# A helical minibinder against an Acetobacteraceae HU protein

An isoleucine sits in one of the target's helices with a leucine a turn away on either side, forming a hydrophobic strip bordered by charged side chains. The target is an HU family DNA-binding protein from Acetobacteraceae, and the binder is a helical miniprotein of 83 residues.

Target sequence: MSKALIIETIKSNIEITGVEATRLAGEILGALRDELVREGRLGLPEIGSLTVRERAARSGFNPRTQEKIKIKAGVAFKFRPSVSMKTDAHASLKKAKRKAAKG

Starting binder sequence: MLSREERRERIRRIRFLIRLLQILAKRLIRKLREAQKSGNEEAARRARKELKEVMKLLKKISKKSGFKDSDFFERFFRIFKKA

Backbone model:
Amino acid sequence: MSKALIIETIKSNIEITGVEATRLAGEILGALRDELVREGRLGLPEIGSLTVRERAARSGFNPRTQEKIKIKAGVAFKFRPSVSMKTDAHASLKKAKRKAAKG
Amino acid sequence: MLSREERRERIRRIRFLIRLLQILAKRLIRKLREAQKSGNEEAARRARKELKEVMKLLKKISKKSGFKDSDFFERFFRIFKKA
């Protein structure tokens, strides 16, 4: 879904074949993924930012067995939308509600 | 003929595309530097060629969209032209 939107945006703004736009879109997506993994964050103006945090390993307790267990370290991803993204999304939802109510 | 709303949306898409290409360029610069450090001449040549293509696209889109030149943008391209 998102790849198709990127391809469409490229083709709308650059004189390029569909094959070349598809290849470029794939490289862009790979670069976004790599940036997030390597830097632990990815900022996309007008959309928001993604961050990666480690969740530490910790000890837990199984209440059924009364045994100690180990909970493995993990990762957490967080998305913080930009102000403009929230504003535009809210306006779009209001417009859709008005349209549905009329009819 | 484009409405005011459609024109604003098009500008927003162009700005977003420019940002995506800049992120791709950043990745290609990193690949180039890593290849140079490891002595991998083939990887360096490939990364340099791809970076050159991305820079051409960025320049073309910026010119066509009427984007103003910025001091940062010019310095960014000069650094990569030297590499």

All structures and outcomes here come from computation, so they are predictions that no measurement has verified.

The strip is target Leu24, Ile28 and Leu32, and the binder's first helix lies across it. That helix also reaches target Ile10, the region from Leu44 to Ile47, and the acidic Asp34 and Glu35. The second helix rests against target Ile14. Each candidate is made from the working design, the best so far, and compared with it. Mutations always refer to the binder.

## The loop around target Glu46

Per the model, p.Arg15Met appears to be neutral for binding. Binder Arg15 forms a salt bridge with target Glu46, whereas methionine finds no lasting partner. Elsewhere, binder Glu53 gains a salt bridge with target Arg23. Either the original pair contributes little or the new one offsets its loss. The starting sequence remains the working design.

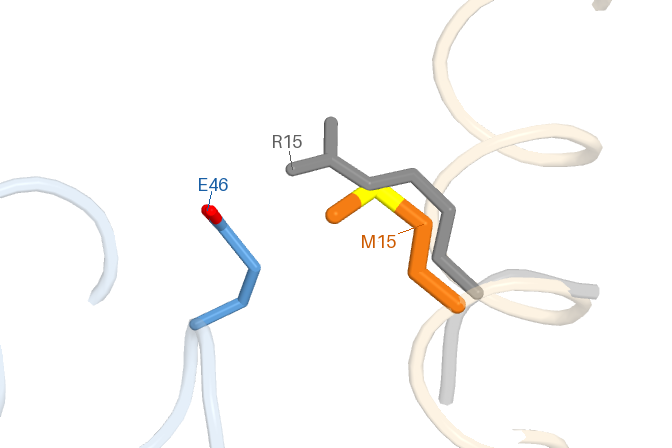
The p.Arg15Met site beside target Glu46, with the old side chain in gray, the new one in orange and target residues in blue. These views use one predicted model apiece and draw its polar contacts as dashes; the text goes by what most predictions agree on, which may be fewer bonds.

## The first helix across the hydrophobic strip

All told, the p.Arg12Lys/p.Ile14Leu/p.Leu20Lys/p.Leu57Lys candidate is predicted to bind far more weakly. In the working design, binder Arg12 only grazes target Glu46, and binder Ile14 lies against target Asn13. Binder Leu20 meets target Ile28 and Leu32, while binder Leu57 covers target Ile14. The candidate has no reliable bound arrangement, so its contacts cannot be read. Putting lysines against hydrophobic surfaces is a plausible cause, since burying a charge is costly, but the mutations cannot be separated.

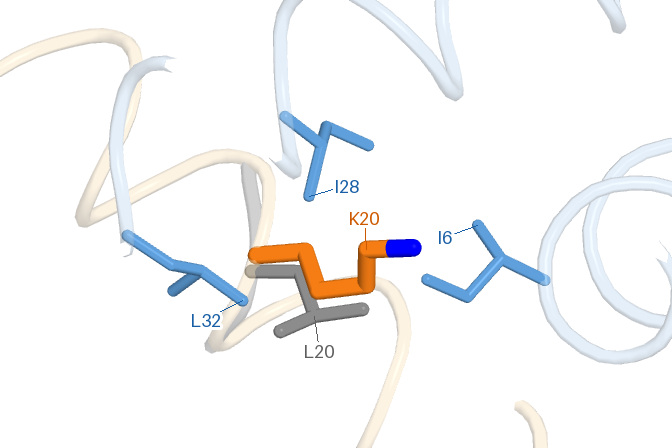
The p.Leu20Lys mutation, overlaid on the earlier design's pose, with target Ile6, Ile28 and Leu32.

For p.Ile23Glu/p.Leu24Ile/p.Lys26Arg/p.Arg30Lys, the computed result is a large loss relative to the working design. Binder Ile23 normally sits on target Ala31 and Leu32, and binder Leu24 on target Glu27 and Ala31. Binder Lys26 and Arg30 both pair with target Glu35. The model cannot place this candidate with confidence. Three mutations keep their chemical class, which leaves the glutamate as the natural suspect: it brings negative charge to a nonpolar spot near an acidic edge.

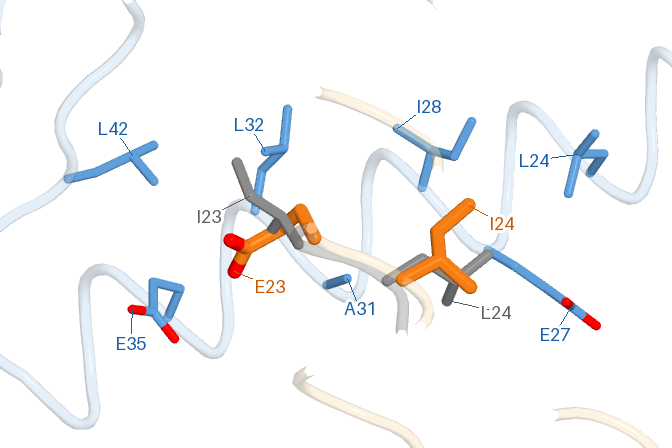
The p.Leu24Ile and p.Ile23Glu mutations, overlaid on the earlier design's pose, with target residues including Glu27, Ala31, Leu32 and Glu35.

In the prediction, p.Leu17Trp/p.Leu20Phe/p.Leu21Glu/p.Leu24Thr appears to compromise binding severely. These binder leucines form a continuous face, with Leu17 on target Ile10, Leu20 on target Ile28 and Leu32, Leu21 on target Leu24, and binder Leu24 on target Glu27 and Ala31. Again no dependable pose emerges. Two side chains grow and two become polar, so crowding, lost hydrophobic burial or both could be responsible.

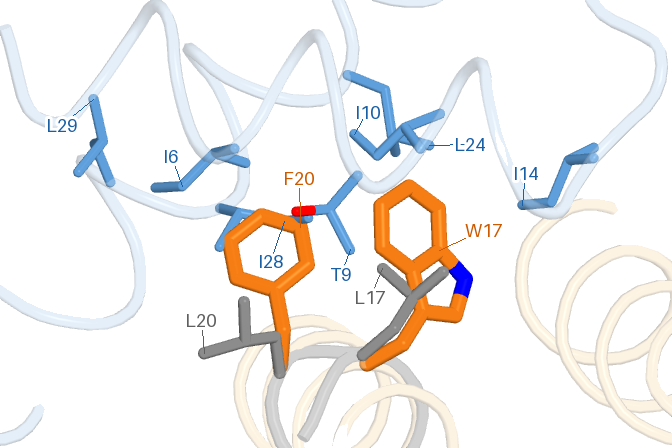
The p.Leu17Trp and p.Leu20Phe mutations, overlaid on the earlier design's pose, with target residues including Ile10, Leu24 and Ile28.

Taken as a whole, the p.Leu20Ala candidate is predicted to bind far more strongly. Alanine keeps the contact with target Ile28 and gives up the one with Leu32. Binder Phe16 now reaches target Leu32 instead, binder Arg15 settles against target Pro45, and binder Lys26 gains a salt bridge with target Glu39.

New contacts on both sides of the mutation suggest that leucine is too bulky here, and that a methyl group lets the whole helix seat more comfortably. Alanine also favors helix formation. This candidate becomes the working design.

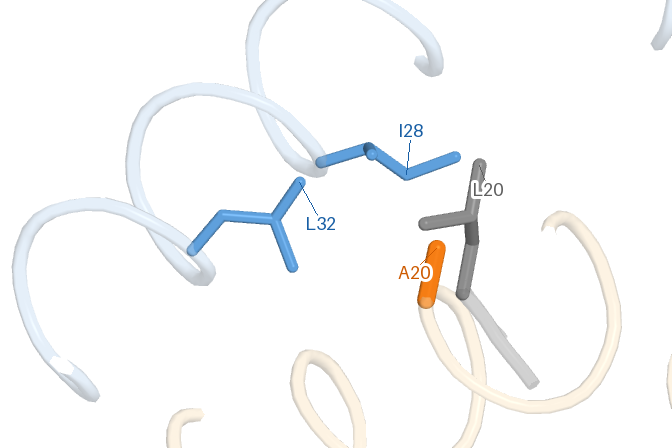
The p.Leu20Ala site with target Ile28 and Leu32.

## The acidic edge and its neighbors

When p.Arg27Tyr is examined, the predicted result is parity with the working design. Binder Arg27 lies over target Ala31 and forms salt bridges with target Glu27 and Asp34. Tyrosine loses those bridges but rests on Ala31 and Asp34, while binder Arg30 picks up a salt bridge to Asp34. Ring packing and a neighboring charge may together replace what the arginine supplies. Arg27 stays.

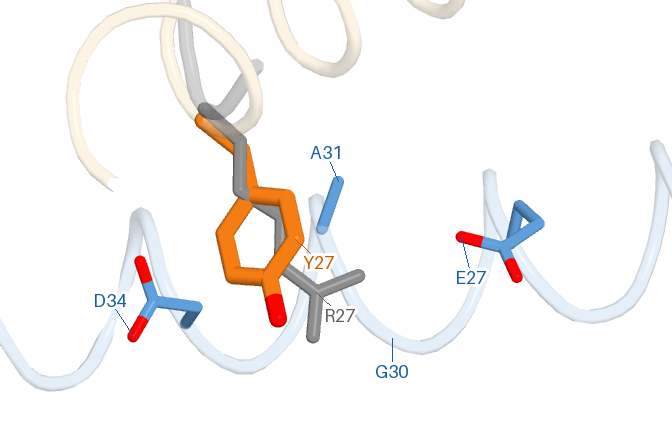
The p.Arg27Tyr site with target Glu27, Gly30, Ala31 and Asp34.

Per the model, p.Ile23Val/p.Leu24Ile/p.Arg27His/p.Ile61Trp appears to weaken binding greatly. In the working design, binder Ile23 spans target Ala31, Leu32 and Glu35, with binder Leu24 and Arg27 also converging on Ala31. Binder Ile61 touches target Ile14. The candidate yields no trustworthy complex. It alters the side chains around Ala31 and adds a large ring to the second helix, and either change might disturb the fit.

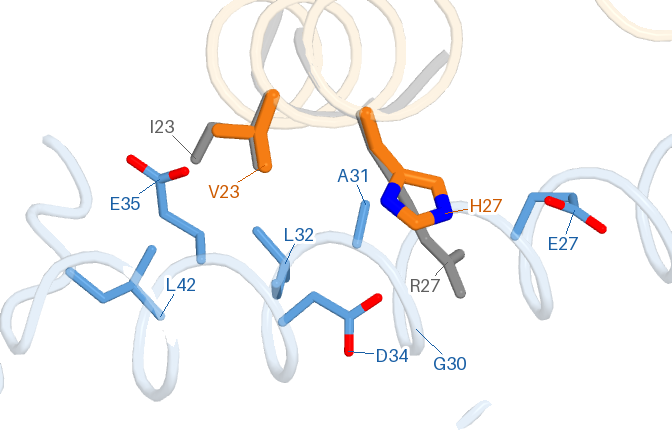
The p.Ile23Val and p.Arg27His mutations, overlaid on the earlier design's pose, with target residues including Ala31, Leu32, Asp34 and Glu35.

Overall, p.Arg13Asn/p.Arg15Val/p.Ile23Trp/p.Lys64Tyr is expected to bind much more weakly. Beforehand, binder Arg13 lies against target Leu5, binder Arg15 engages target Pro45 and Glu46, and binder Lys64 brushes target Asn13. The candidate's placement is too uncertain to show what replaces these contacts. Tryptophan may be too large for the space binder Ile23 fills beside target Ala31 and Leu32, although the other mutations could contribute. Ile23 is kept, as is the rest of the working design.

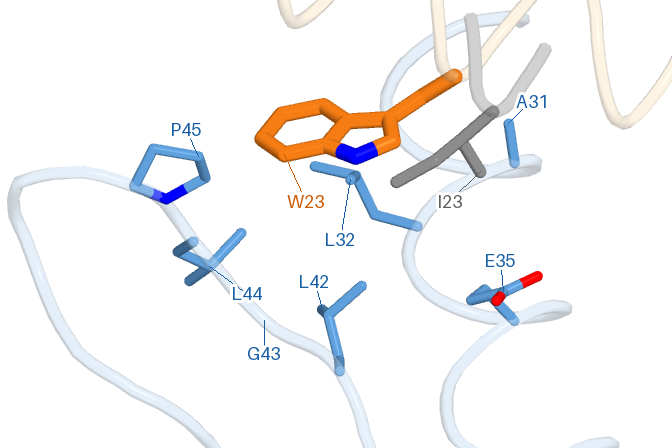
The p.Ile23Trp site with target residues including Ala31, Leu32, Glu35 and Leu42.

## The binder's amino-terminal end

With p.Arg8Lys, computed binding is level with the working design. Neither side chain at binder position 8 holds a steady target contact, and the positive charge is preserved. The contact between binder Leu21 and target Leu24 drops out, with no evident cost. The mutation is not adopted.

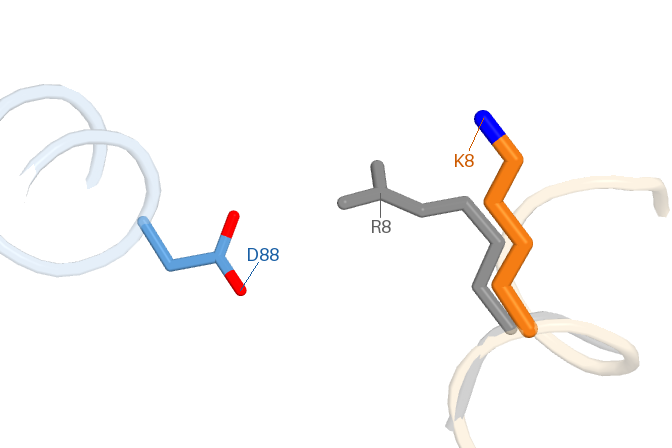
The p.Arg8Lys site with target Asp88.

## The patch around target Ile14

According to the model, p.Leu21Phe/p.Leu57Ile/p.Ile61Leu/p.Lys81Met appears to boost binding. Binder Leu21 contacts target Leu24 and Ile28, and phenylalanine keeps both while extending to target Ile14. Binder Ile57 covers that same isoleucine, as the leucine does before it. At binder position 61, firm packing on target Ile14 gives way to a light touch on Asn13 and Ile14. Position 81, in the third helix, has no steady contact in either form.

The phenyl ring bridging hydrophobic residues is the most visible explanation, but it is not tested alone and cannot take sole credit. All four mutations enter the working design.

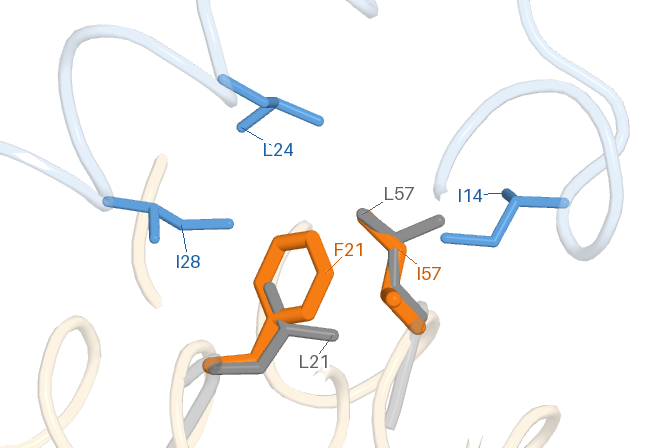
The p.Leu21Phe and p.Leu57Ile sites with target Ile14, Leu24 and Ile28.

All told, the p.Phe21Trp candidate is predicted to bind far more weakly. Tryptophan retains the contacts with target Ile14, Leu24 and Ile28 and adds target Ile10, while binder Glu50 loses its salt bridge with target Arg23. The longer reach does not by itself explain the loss. One inference is that the larger ring overfills a space that accepts leucine or phenylalanine, so that touching more of the target comes with a poorer fit. Phe21 stays.

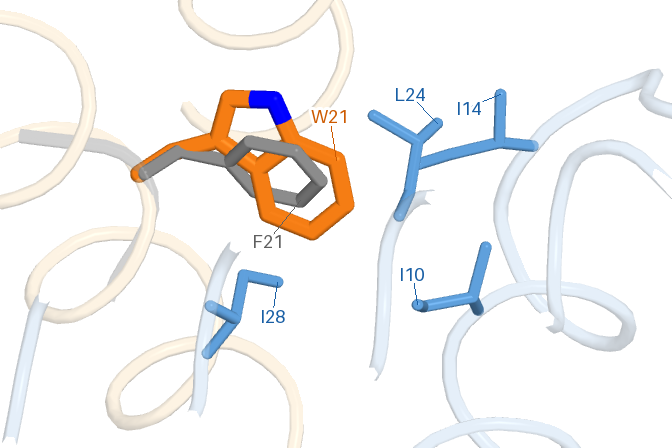
The p.Phe21Trp site with target Ile10, Ile14, Leu24 and Ile28.

## Along the length of the first helix

For p.Arg13Gln/p.Leu17Phe/p.Arg19Lys/p.Leu24Ile, the modelled result is a large loss against the working design. Binder Gln13 keeps the contact with target Thr9 and adds a hydrogen bond to target Asn13. Binder Phe17 keeps target Thr9 and Ile10 and also reaches Ile28. Binder Lys19 still meets target Pro45 but lacks the arginine's hydrogen bond to the backbone of target Gly43. Binder Ile24 stays on target Glu27 while trading Ala31 for Ile28.

Further along, binder Ile23 leaves target Leu32, binder Lys26 stops packing on target Glu35, and binder Glu50 loses its bridge to target Arg23. Extra bulk near target Ile28 may unseat the helix, though no single mutation can be blamed.

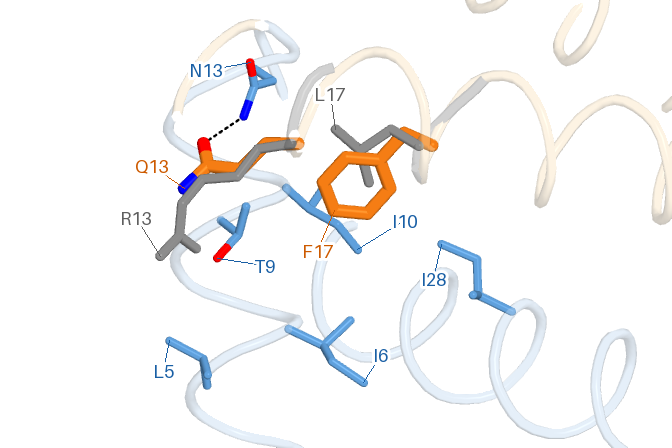
The p.Leu17Phe and p.Arg13Gln sites with target residues including Thr9, Ile10, Asn13 and Ile28.

Per the calculation, p.Ala20Asp/p.Lys26Met/p.Arg27Glu/p.Glu50Asp appears to compromise binding heavily. Binder Asp20 puts a carboxylate against target Ile28. Binder Met26 forfeits the salt bridges to target Glu35 and Glu39 and only skims Glu35. Binder Glu27 stays over target Ala31 and pairs with target Arg38, but it now faces like charges at Asp34 and Glu35. Binder Asp50 keeps the bridge to target Arg23.

Binder Arg12 and Arg15 also lose their hold on target Glu46, and binder Arg13 leaves target Thr9. New packing by binder Phe16 on target Glu46 and binder Leu24 on target Ile28 does not appear to compensate. A buried acid and repulsion along the acidic edge are both credible causes.

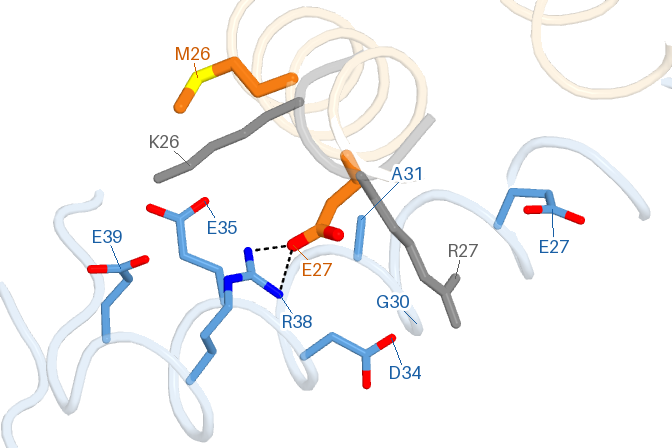
The p.Arg27Glu and p.Lys26Met sites with target residues including Asp34, Glu35, Arg38 and Glu39.

## Charged positions at the periphery

On balance, the p.Glu50Ser candidate is predicted to bind no differently. Binder Glu50 pairs with target Arg23 but also sits near the like-charged target Glu27. Serine makes no steady contact, so attraction and repulsion may vanish together. This also suggests that the loss of this bridge is not the main problem in p.Phe21Trp. Glu50 is retained.

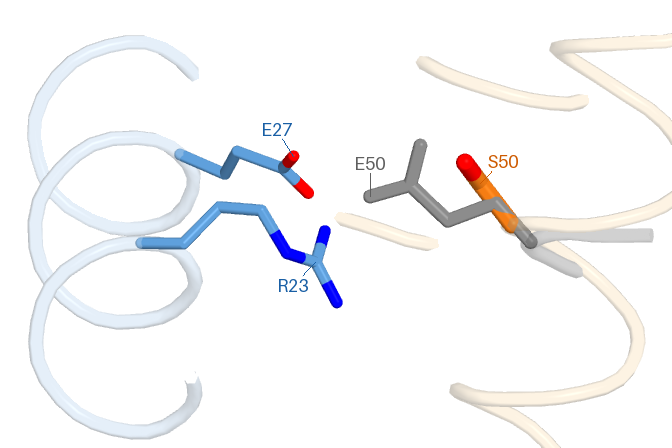
The p.Glu50Ser site with target Arg23 and Glu27.

Examining p.Arg8Asn gives predicted parity with the working design. Like arginine and lysine, asparagine at binder position 8 has no persistent target partner. Even the charge seems dispensable here, and the working design is unchanged.

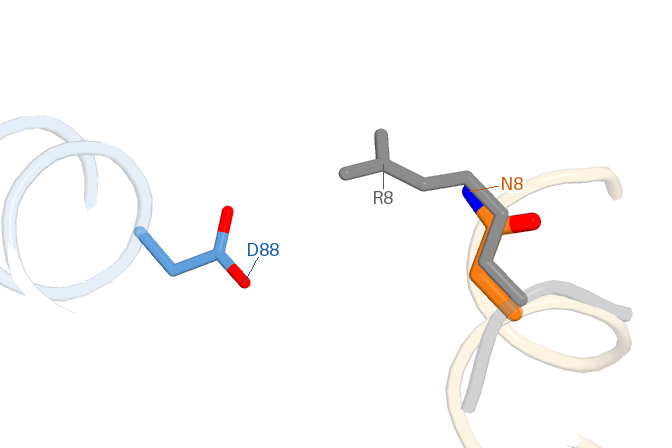
The p.Arg8Asn site with target Asp88.

## The helix bearing target Thr9

Per the model, p.Leu17Asp appears to reduce binding. Binder Leu17 rests on target Thr9 and Ile10. Aspartate keeps Thr9 and forms a hydrogen bond to target Asn13, but no longer reaches Ile10. The polar contact probably cannot repay the lost hydrophobic packing, and aspartate is also a poorer helix former. Leu17 stays.

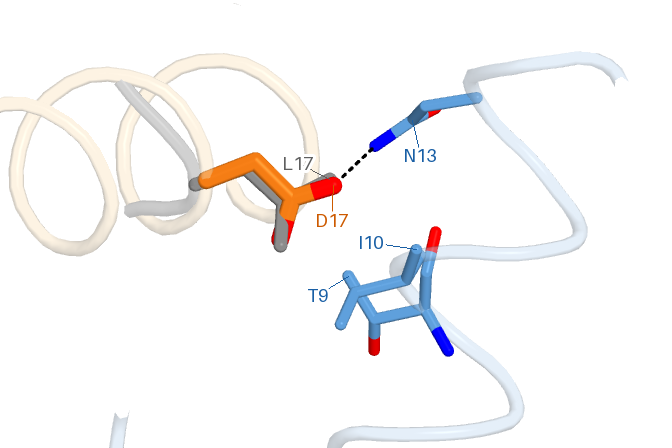
The p.Leu17Asp site with target Thr9, Ile10 and Asn13.

All told, the p.Arg13Tyr candidate is predicted to bind more weakly. Both arginine and tyrosine at binder position 13 lie against target Thr9, so the contacts do not account for the difference. Arg13 stays.

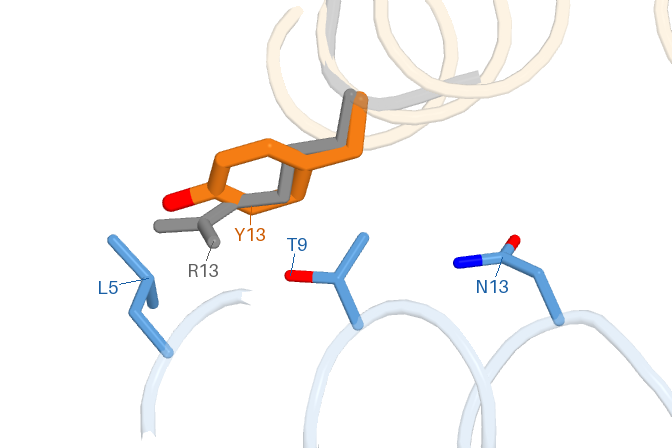
The p.Arg13Tyr site with target Leu5, Thr9 and Asn13.

## What this target asks of a binder

The best design overall is p.Leu20Ala/p.Leu21Phe/p.Leu57Ile/p.Ile61Leu/p.Lys81Met. It has a confidently modelled interface and is predicted to bind far better than the starting design.

Final binder sequence: MLSREERRERIRRIRFLIRAFQILAKRLIRKLREAQKSGNEEAARRARKELKEVMKILKKLSKKSGFKDSDFFERFFRIFMKA

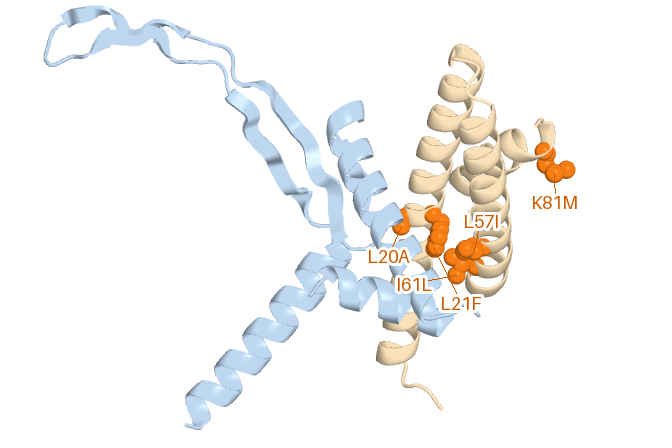
The whole final complex, with the target in pale blue, the binder in pale orange and the side chains that differ from the start as orange spheres.

The predictions favor a hydrophobic helical face with carefully matched side-chain sizes. The clearest preference is for small alanine at binder position 20, opposite target Ile28. Beside it, phenylalanine at position 21 fits against target Ile14, Leu24 and Ile28, and leucine at position 17 covers target Thr9 and Ile10. Binder Phe16, Ile23, Leu24 and Ile57 complete the nonpolar surface, though none is varied alone.

Around that core, the favored design sets binder Lys26 and Arg27 against target Asp34, Glu35 and Glu39, and binder Arg19 against the backbone of target Gly43. Arginine is also preferred to tyrosine at binder position 13. Some salt bridges appear replaceable, since methionine at binder position 15, tyrosine at 27 and serine at 50 are each tolerated, and position 8 accepts lysine or asparagine.

The predictions argue against leucine at binder position 20, tryptophan at 21 and aspartate at 17. Less directly, from candidates with several mutations, they also disfavor charges on the hydrophobic face, extra bulk around target Ile28, and acidic side chains facing the target's acidic edge.